Notes on a Nanobody Interface, One Design at a Time

The target is a DUF551 domain-containing protein; the sequence shown may be only one domain of it.

Target: MTTDWKSVNDEMPEVGQRVEFFFAPKPDFIIEDTGIFQGYYVDEDGKEWKDMHIFTGDSGGWLTGDVTHWKPLQQKGK

Starting nanobody, numbered sequentially along the chain: QVQLVESGGGSVQAGGSLRLSCAASGNTSSIKTMGWFRQGPGKEREGVASINRRIGRTYYTDSVKGRFTISQDNAKNTIYLQMNSLKPEDTAMYFCAGAHTKSFEYLNPEFWDYWGRGTQVTVSS

Predicted structure:
């Protein structure tokens, strides 16, 4: 078990960066995937909502504002 | 404790319109996303439309895009589903749902924490 996870409250990846990420909405339900940080939601007025961070997962999920931790993927993923 | 109460269901001929409402009451401050699911005869429950309450972003399953519109009234803790150009395939029990999660494009029922009792929509040909 690695301790190199980064919190979205401390640091965010660069837009387009491939990452491993997770979100634990319930104590016994964890979403963990690899994918891409897509940036933040931008509303009709051009306001960027930094707590609405967008991650798209290789398994097909789209998580907006729910990811809690991430880490960089190495050159070849896992 | 949270209650979700749907209204506005009924019978209509194909091509018609209906507007559903869902009023939320109780400790609703933790609900970040609300939405509509439906279950037709012999089918699994499926997501129809969702809205993130804070940012107002919406998502629709493909079969209702362009025909259904979800909206909200924050002052009343209420969401609506305007259903136009109804088809017999839209016949279902429609359920209001609420979730603690912010992700509005993920209609997996496991992410949804609160459910109404449903309101029937019947579309005749």
């Amino acid at each position: 078990m690695t301790t190199d996870w980064k919190s979205v409250n401390d640091e965010m990846p660069e837009v387009g960066q491939r990452v491993e990420f997770f979100f634990a909405p319930k104590p016994d339900f964890i979403i963990e995937d690899t994918g891409i940080f897509q940036g933040y939601y931008v509303d009709e007025d051009g306001k960027e909502w930094k707590d609405m961070h967008i991650f798209t997962g290789d398994s097909g999920g789209w998580l907006t504002g729910d990811v809690t931790h991430w880490k960089p993927l190495q050159q070849k993923g896992k | 404790q949270v209650q979700l109460v749907e209204s506005g269901g009924g019978s209509v001929q194909a091509g018609g319109s209906l507007r559903l409402s869902c009023a939320a009451s109780g400790n609703t401050s933790s609900i970040k996303t609300m939405g509509w699911f439906r279950q037709g005869p012999g089918k699994e429950r499926e997501g129809v439309a969702s809205i993130n309450r804070r940012i107002g972003r919406t998502y629709y399953t493909d079969s209702v895009k362009g025909r259904f519109t979800i909206s909200q009234d924050n002052a009343k803790n209420t969401i609506y589903l305007q259903m136009n150009s109804l088809k017999p395939e839209d016949t279902a029990m429609y359920f209001c749902a609420g979730a603690h999660t912010k992700s509005f494009e993920y209609l997996n029922p496991e992410f949804w924490d609160y459910w109404g009792r449903g309101t029937q929509v019947t579309v005749s040909s």

Every structure and every outcome below was computed by a structure prediction model; nobody has measured binding for any of these designs.

1. The first design carries N52S + F104R + Y106K, with the starting nanobody as the reference. It is strongly disfavored by the calculation, and the reference stays as it was. In the reference, N52 in CDR2 only grazes target M52, while F104 and Y106 in CDR3 lie lightly against target T64 and W62. None of the three is a major contact, yet the variant is not placed reliably on the target, so its new contacts cannot be read. A plausible reason is that two aromatic side chains near the target surface give way to two positively charged ones. The three mutations came together, so the blame cannot be divided.

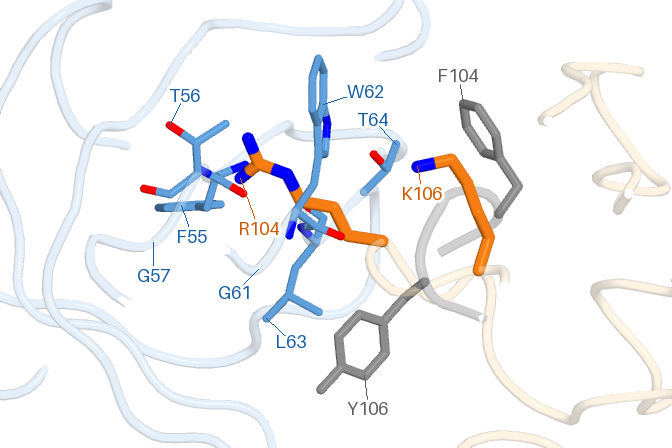
F104R and Y106K laid onto the earlier design's pose near target W62, L63 and T64, with the old side chains in gray, the new ones in orange and the target's residues in blue. In every panel, a dashed line is a polar contact in that particular model; the text goes by what most predictions agree on, which may be fewer bonds.

2. The next design combines T101F + D113M, both in CDR3. The calculation favors it, and it becomes the new reference. T101 rests on target F23; the larger F101 rests on target P25 instead. D113 forms a salt bridge with target K26, and M113 gives that up but still lies against the same lysine. Nearby, H100 now reaches target P27, Y106 meets target F23, and the backbone of S103 pairs with that of target T64. In exchange, I55 loses target M52 and S103 loses target L63. The larger apolar side chains probably suit this surface well enough to repay the lost salt bridge, though the pair was not separated.

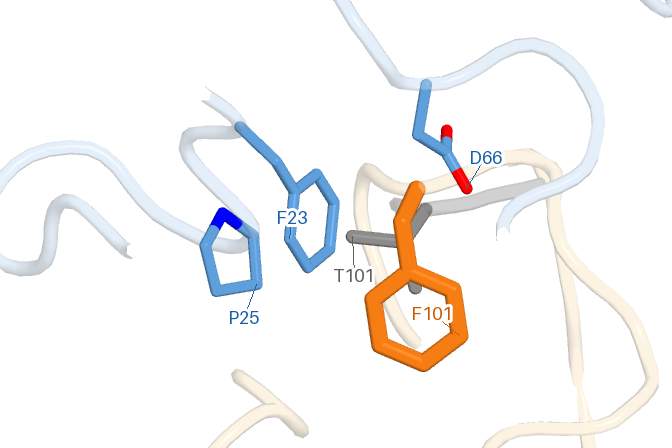
T101F beside target F23, P25 and D66.

3. Now the reference receives I55F + R57F in CDR2 and E105D in CDR3. This combination is also favored by the calculation and is carried forward. I55 already touches target Y41 and W49; F55 keeps both and adds target M52. R57 and F57 each lie against target Y41. At position 105, packing on target W62 is replaced by a side-chain hydrogen bond to the backbone of W62. The side chain of S103 gains a bond to that backbone too, while its own backbone loses its pairing with T64, and F104 moves off T64. The likeliest contribution is the broader aromatic surface of F55, although no mutation was tested alone.

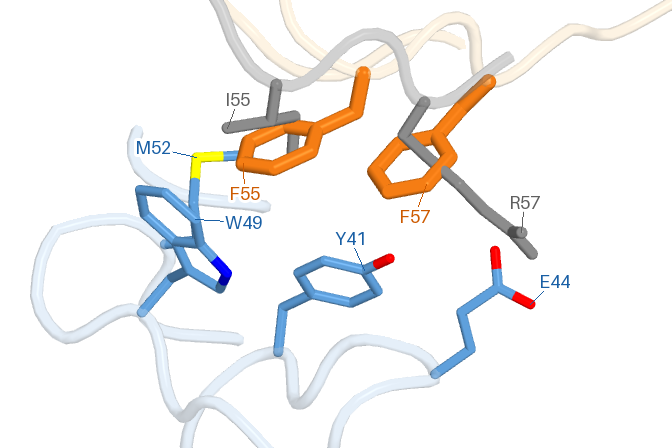
I55F and R57F near target Y41, E44, W49 and M52.

4. N108D + E110K + M113D, all in CDR3, are introduced next. The result is strongly disfavored by the calculation, so the reference is unchanged. Position 108 has no steady target contact before or after. E110 holds target K26 through a backbone hydrogen bond; K110 loses that bond and lies on target F29. M113 packs against target K26 and P27, whereas D113 merely grazes K26 and does not restore the salt bridge seen in the starting design. That exchange of apolar packing for an unpaired charge may be part of the cost, but the design does not isolate it.

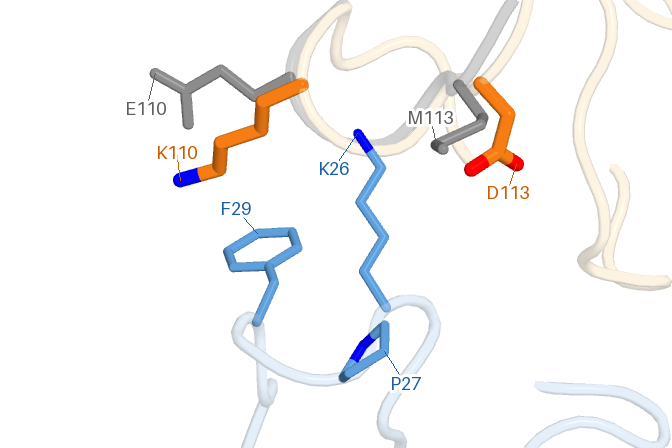
E110K and M113D near target K26, P27 and F29.

5. E110K returns, this time paired with F111I. The pair is disfavored by the calculation, and the reference stands. Here K110 keeps its backbone hydrogen bond to target K26 and also packs on target F29, so a contact list alone would make it look acceptable. I111 keeps target P25 and F29 but gives up I31, which F111 had reached. One possible reason for the decline is that a second positive charge now sits near K26. The smaller side chain at 111 could also matter, and this design cannot tell the two apart.

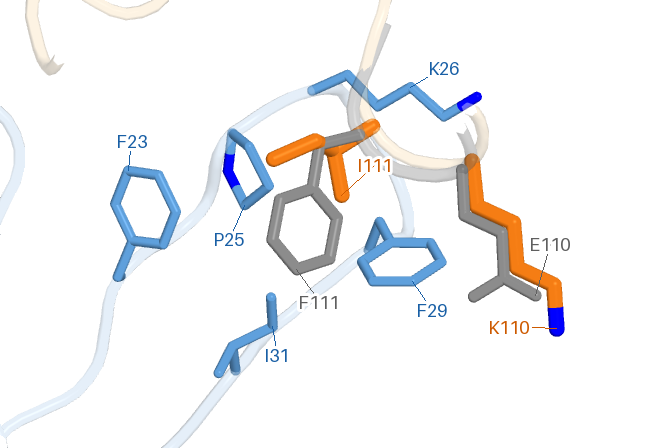
F111I and E110K near target F23, P25, K26, F29 and I31.

6. F111I is tried again, now with F104P. This version is favored by the calculation and becomes the reference. I111 once more retains target P25 and F29 without I31, so losing that contact is evidently tolerable in this setting. Position 104 has no steady target contact with either residue. Elsewhere, the side chain of K102 gains a hydrogen bond to the backbone of target G65, while S103 loses its side-chain bond to the backbone of W62. These contacts do not clearly explain the gain, and the credit stays shared between the two mutations.

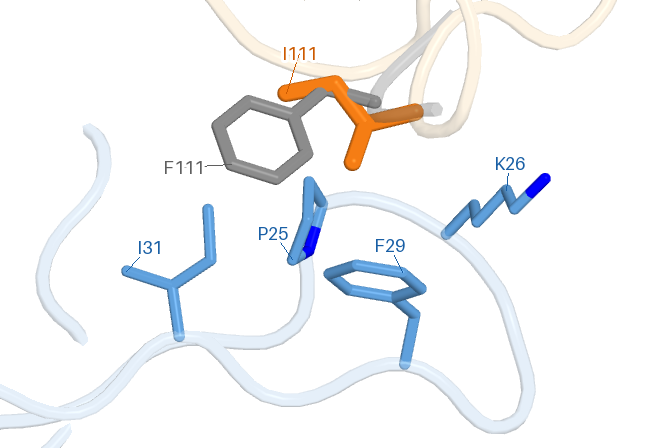
F111I near target P25, K26, F29 and I31.

7. F55I + I111L are applied together to the new reference. The calculation disfavors them, and neither is kept. F55 spans target Y41, W49 and M52; I55 holds Y41 and M52 but loses W49. At 111, leucine keeps target F29 and exchanges P25 for I31. The loss of an aromatic side chain beside W49 is a reasonable suspect, and it agrees with the earlier design in which I55F was part of an improvement. The change at 111 remains a possible contributor.

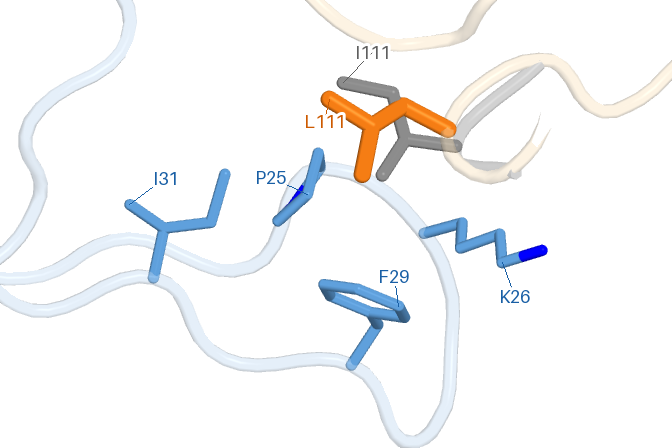
I111L near target P25, K26, F29 and I31.

8. S103H + M113Q is the next pair, and it is strongly disfavored by the calculation. The reference remains. S103 uses its side chain to bond with the backbone of target T64 and with D66, and its backbone also bonds to D66. H103 keeps only the backbone link to D66; its side chain instead packs across target W62, L63 and T64 and bonds to T64 and the backbone of W62. Q113 keeps K26, loses P27 and gains a bond to the backbone of P25, while F101 loses its packing on P25. Histidine's greater size may fit poorly where serine sat, despite its many new contacts.

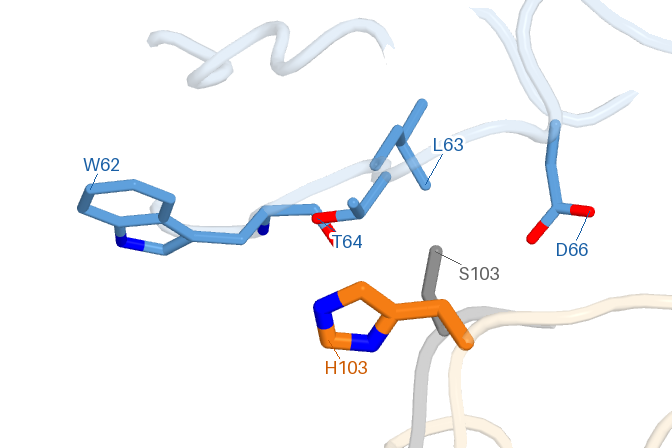
S103H near target W62, L63, T64 and D66.

9. R54H, E110T and I111V are combined. Together they are strongly disfavored by the calculation, and the reference is retained. R54, in CDR2, packs on target W49 and forms a salt bridge with target D51; H54 has no steady target contact. T110 preserves the backbone hydrogen bond to K26 but loses packing on F29. V111 keeps both P25 and F29, and S103 gains packing on L63. The missing charge pair with D51 offers the simplest explanation, though the loss at 110 may add to it.

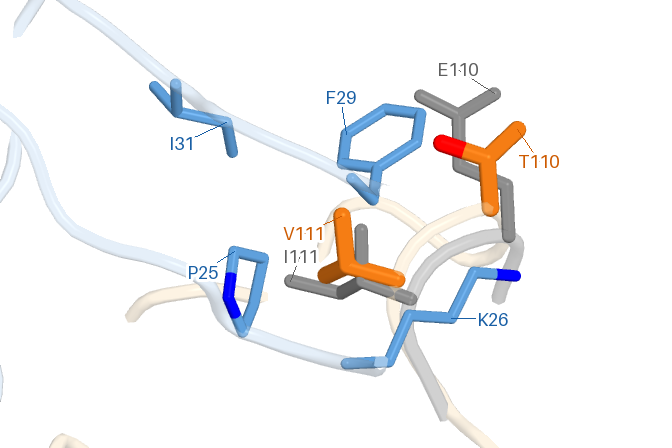
I111V and E110T near target P25, K26, F29 and I31.

10. Next come F57L in CDR2 and I111E in CDR3. The calculation disfavors the pair, leaving the reference in place. L57 still lies on target Y41, as F57 does. E111 touches target P25 and F29 and even adds I31, so contact is not what is missing. More likely, a charged side chain is a poor match for these largely apolar neighbors. The loss of the aromatic ring at 57 could contribute as well.

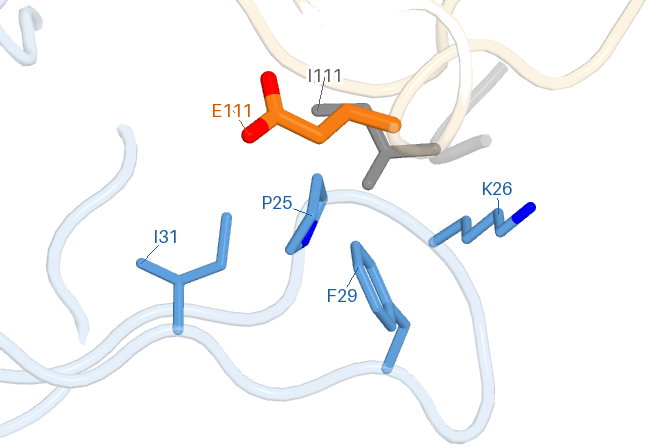
I111E near target P25, K26, F29 and I31.

11. K102N + D105L + I111L give a design that the calculation neither favors nor disfavors: it comes out about level, and the reference is kept. N102 retains the side-chain bond to the backbone of target G65 and the backbone bond to D66, gaining packing on M52 but losing it on G65. L105 gives up its bond to the backbone of W62 and rests on G61. L111 holds F29 but not P25. F57 gains T64, and M113 loses P27. Gains and losses may simply offset each other; the contacts do not settle it.

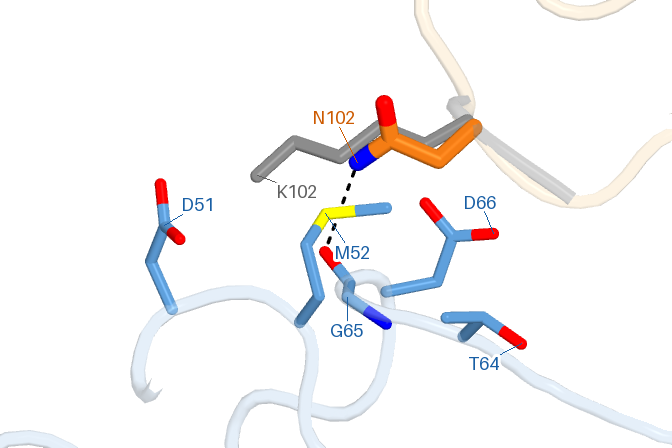
K102N near target D51, M52, T64, G65 and D66.

12. D105T + Y106L + I111V are made in one stretch of CDR3. They are favored by the calculation and become the new reference. T105 keeps the side-chain hydrogen bond to the backbone of target W62, now without a negative charge. Y106 touches target F23, I31 and L63; the smaller L106 keeps F23 and L63. V111 holds P25 and F29 just as I111 did, and S103 gains packing on L63. Apolar L106 plausibly suits its apolar neighbors, but the contacts alone do not show which mutation brings the improvement.

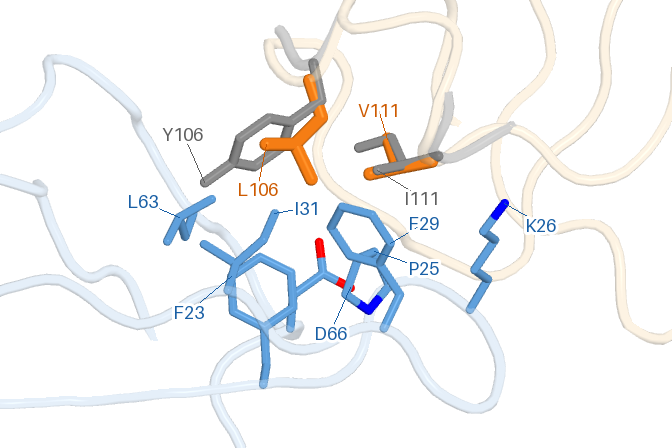
I111V and Y106L near target F23, P25, F29, I31 and L63.

13. S103A is paired with M113D. This design is disfavored by the calculation, and the reference stays. A103 still packs on target L63 and keeps its backbone bond to D66, but the side-chain hydrogen bonds to D66 and to the backbone of T64 are gone. D113 again only grazes K26. Some neighbors gain contact: F57 and P104 reach W62, and F101 moves from P25 to F23. The loss of serine's polar group is a likely cost, with the loss of methionine's packing a second candidate.

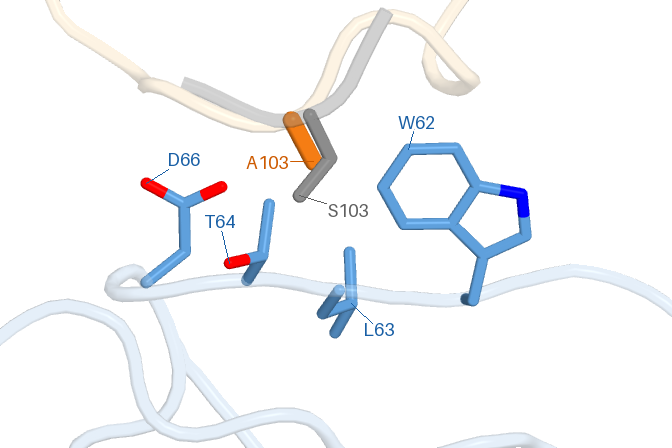
S103A near target W62, L63, T64 and D66.

14. F57Y + S103G + L106R follow. The combination is strongly disfavored by the calculation and is not carried forward. Y57 keeps target Y41 and adds M52. G103 retains its backbone bond to D66 and pairs with the backbone of T64, but has no side chain to make serine's other bonds. L106 packs on F23 and L63, whereas R106 only brushes D33 and G60. Putting a charge where an apolar side chain was packed is a probable penalty, in line with the first design's Y106K, but the change at 103 may matter too.

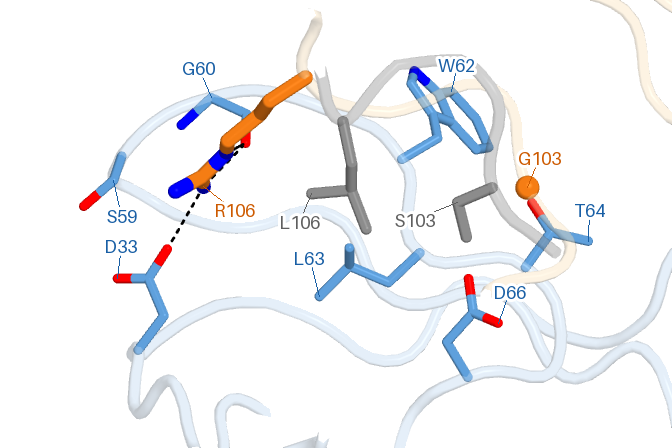
S103G and L106R near target D33, G60, L63, T64 and D66.

15. S103Y + E110D are tested next and prove strongly disfavored by the calculation; the reference holds. Y103 packs on target W62 and T64 and keeps the backbone bond to D66, but loses L63 and both kinds of side-chain bond that serine makes. D110 keeps the backbone bond to K26 without the packing on F29. The side chain of K102 gains a bond to the backbone of D51, while T105 loses its bond to W62. Tyrosine's bulk may disturb this close-fitting stretch, though E110D is not excluded as a cause.

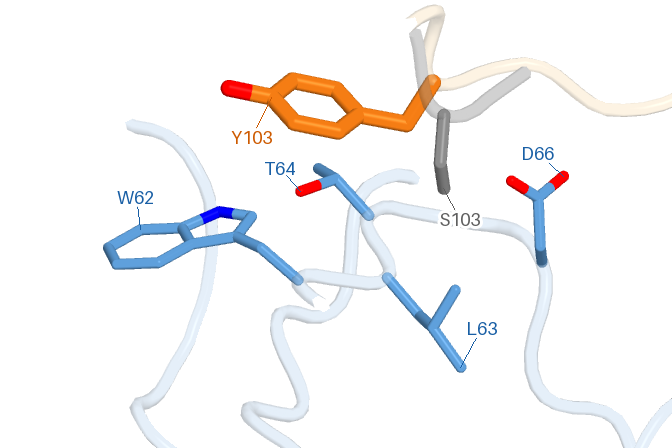
S103Y near target W62, L63, T64 and D66.

16. R54Y + S103K change one residue in each loop. The pair is strongly disfavored by the calculation, and the reference is kept. The model finds no dependable placement for this variant, so there are no new contacts to interpret. What is at stake is clear from the reference: R54 packs on target W49 and pairs with D51, and S103 bonds to D66 and the backbone of T64. Tyrosine cannot replace arginine's positive charge opposite D51, which may be part of the problem; the share due to S103K is unknown.

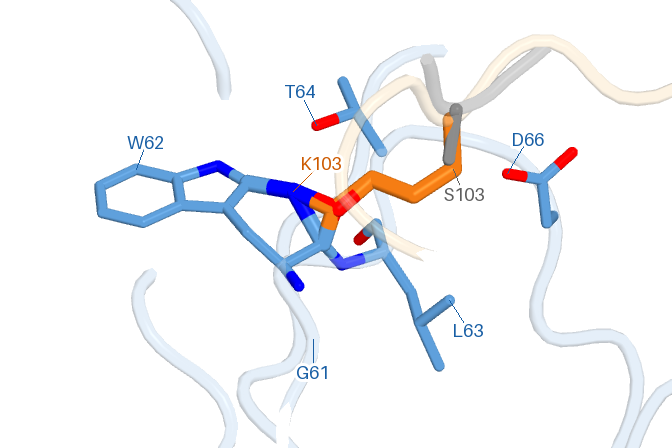
S103K near target W62, L63, T64 and D66.

17. F55G and F101I are made together. The calculation strongly disfavors them, so the reference is again unchanged. F55 covers target Y41, W49 and M52, while G55 only grazes W49. I101 keeps P25 and adds D66. F57 picks up M52, and K102 loses its side-chain bond to the backbone of G65. Glycine has essentially no side chain to cover the aromatic patch, which probably accounts for much of the drop, but F101I was not tested separately.

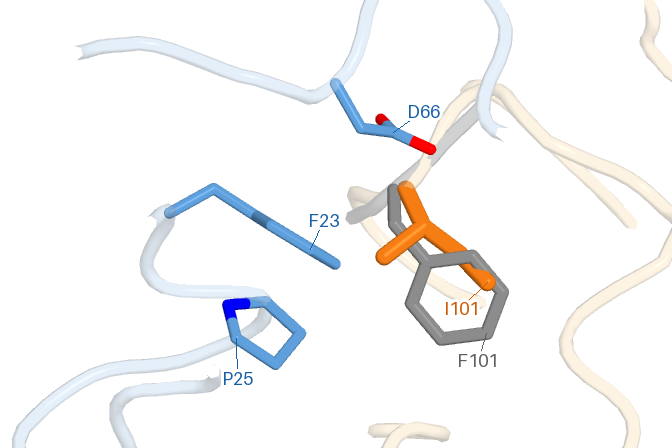
F101I near target F23, P25 and D66.

The overall best is the design from paragraph 12, strongly favored by the calculation over the starting nanobody. It combines I55F, R57F, T101F, F104P, E105T, Y106L, F111V and D113M.

Best design: QVQLVESGGGSVQAGGSLRLSCAASGNTSSIKTMGWFRQGPGKEREGVASINRRFGFTYYTDSVKGRFTISQDNAKNTIYLQMNSLKPEDTAMYFCAGAHFKSPTLLNPEVWMYWGRGTQVTVSS

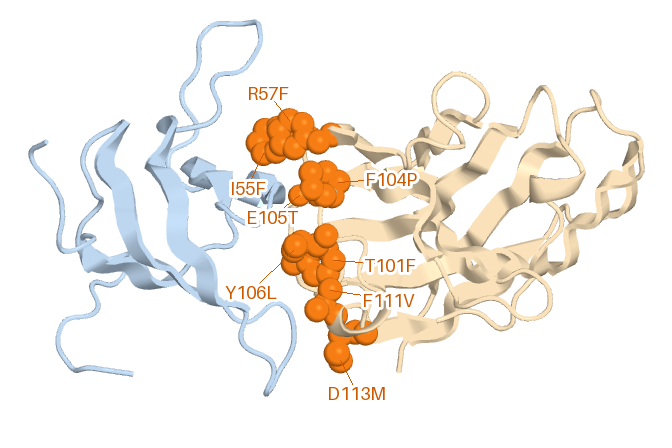
The whole complex, with the target in pale blue, the nanobody in pale orange and the side chains that differ from the start as orange spheres.

What does this target want from a binder? In CDR2, the predictions favor a positive charge at 54, where R54 meets target W49 and D51; both replacements sat in strongly disfavored designs. They favor a broad aromatic at 55 to cover Y41, W49 and M52. F57 is a reasonable choice against Y41, but leucine and tyrosine were tried there only alongside other mutations.

In CDR3, S103 looks most demanding. It is small and polar, bonding to D66 and the backbone of T64, and every replacement, whether smaller, larger or charged, appeared in a disfavored design. Position 106 seems to want an apolar or aromatic side chain near F23 and L63, not a positive charge. Position 111 accepts several apolar residues against P25 and F29, while glutamate is doubtful. F101 supports the same region by packing on P25.

Around K26, the predictions favor keeping E110 and M113; lysine at 110 and aspartate at 113 each recur in disfavored designs. T105 usefully bonds to the backbone of W62, but the level result with L105 suggests that this bond is not indispensable. Because the mutations were always made in groups, these are preferences to test one at a time, not settled rules. The broader caution is that added contacts do not guarantee a better prediction: size, charge and polarity must also suit the place where they land.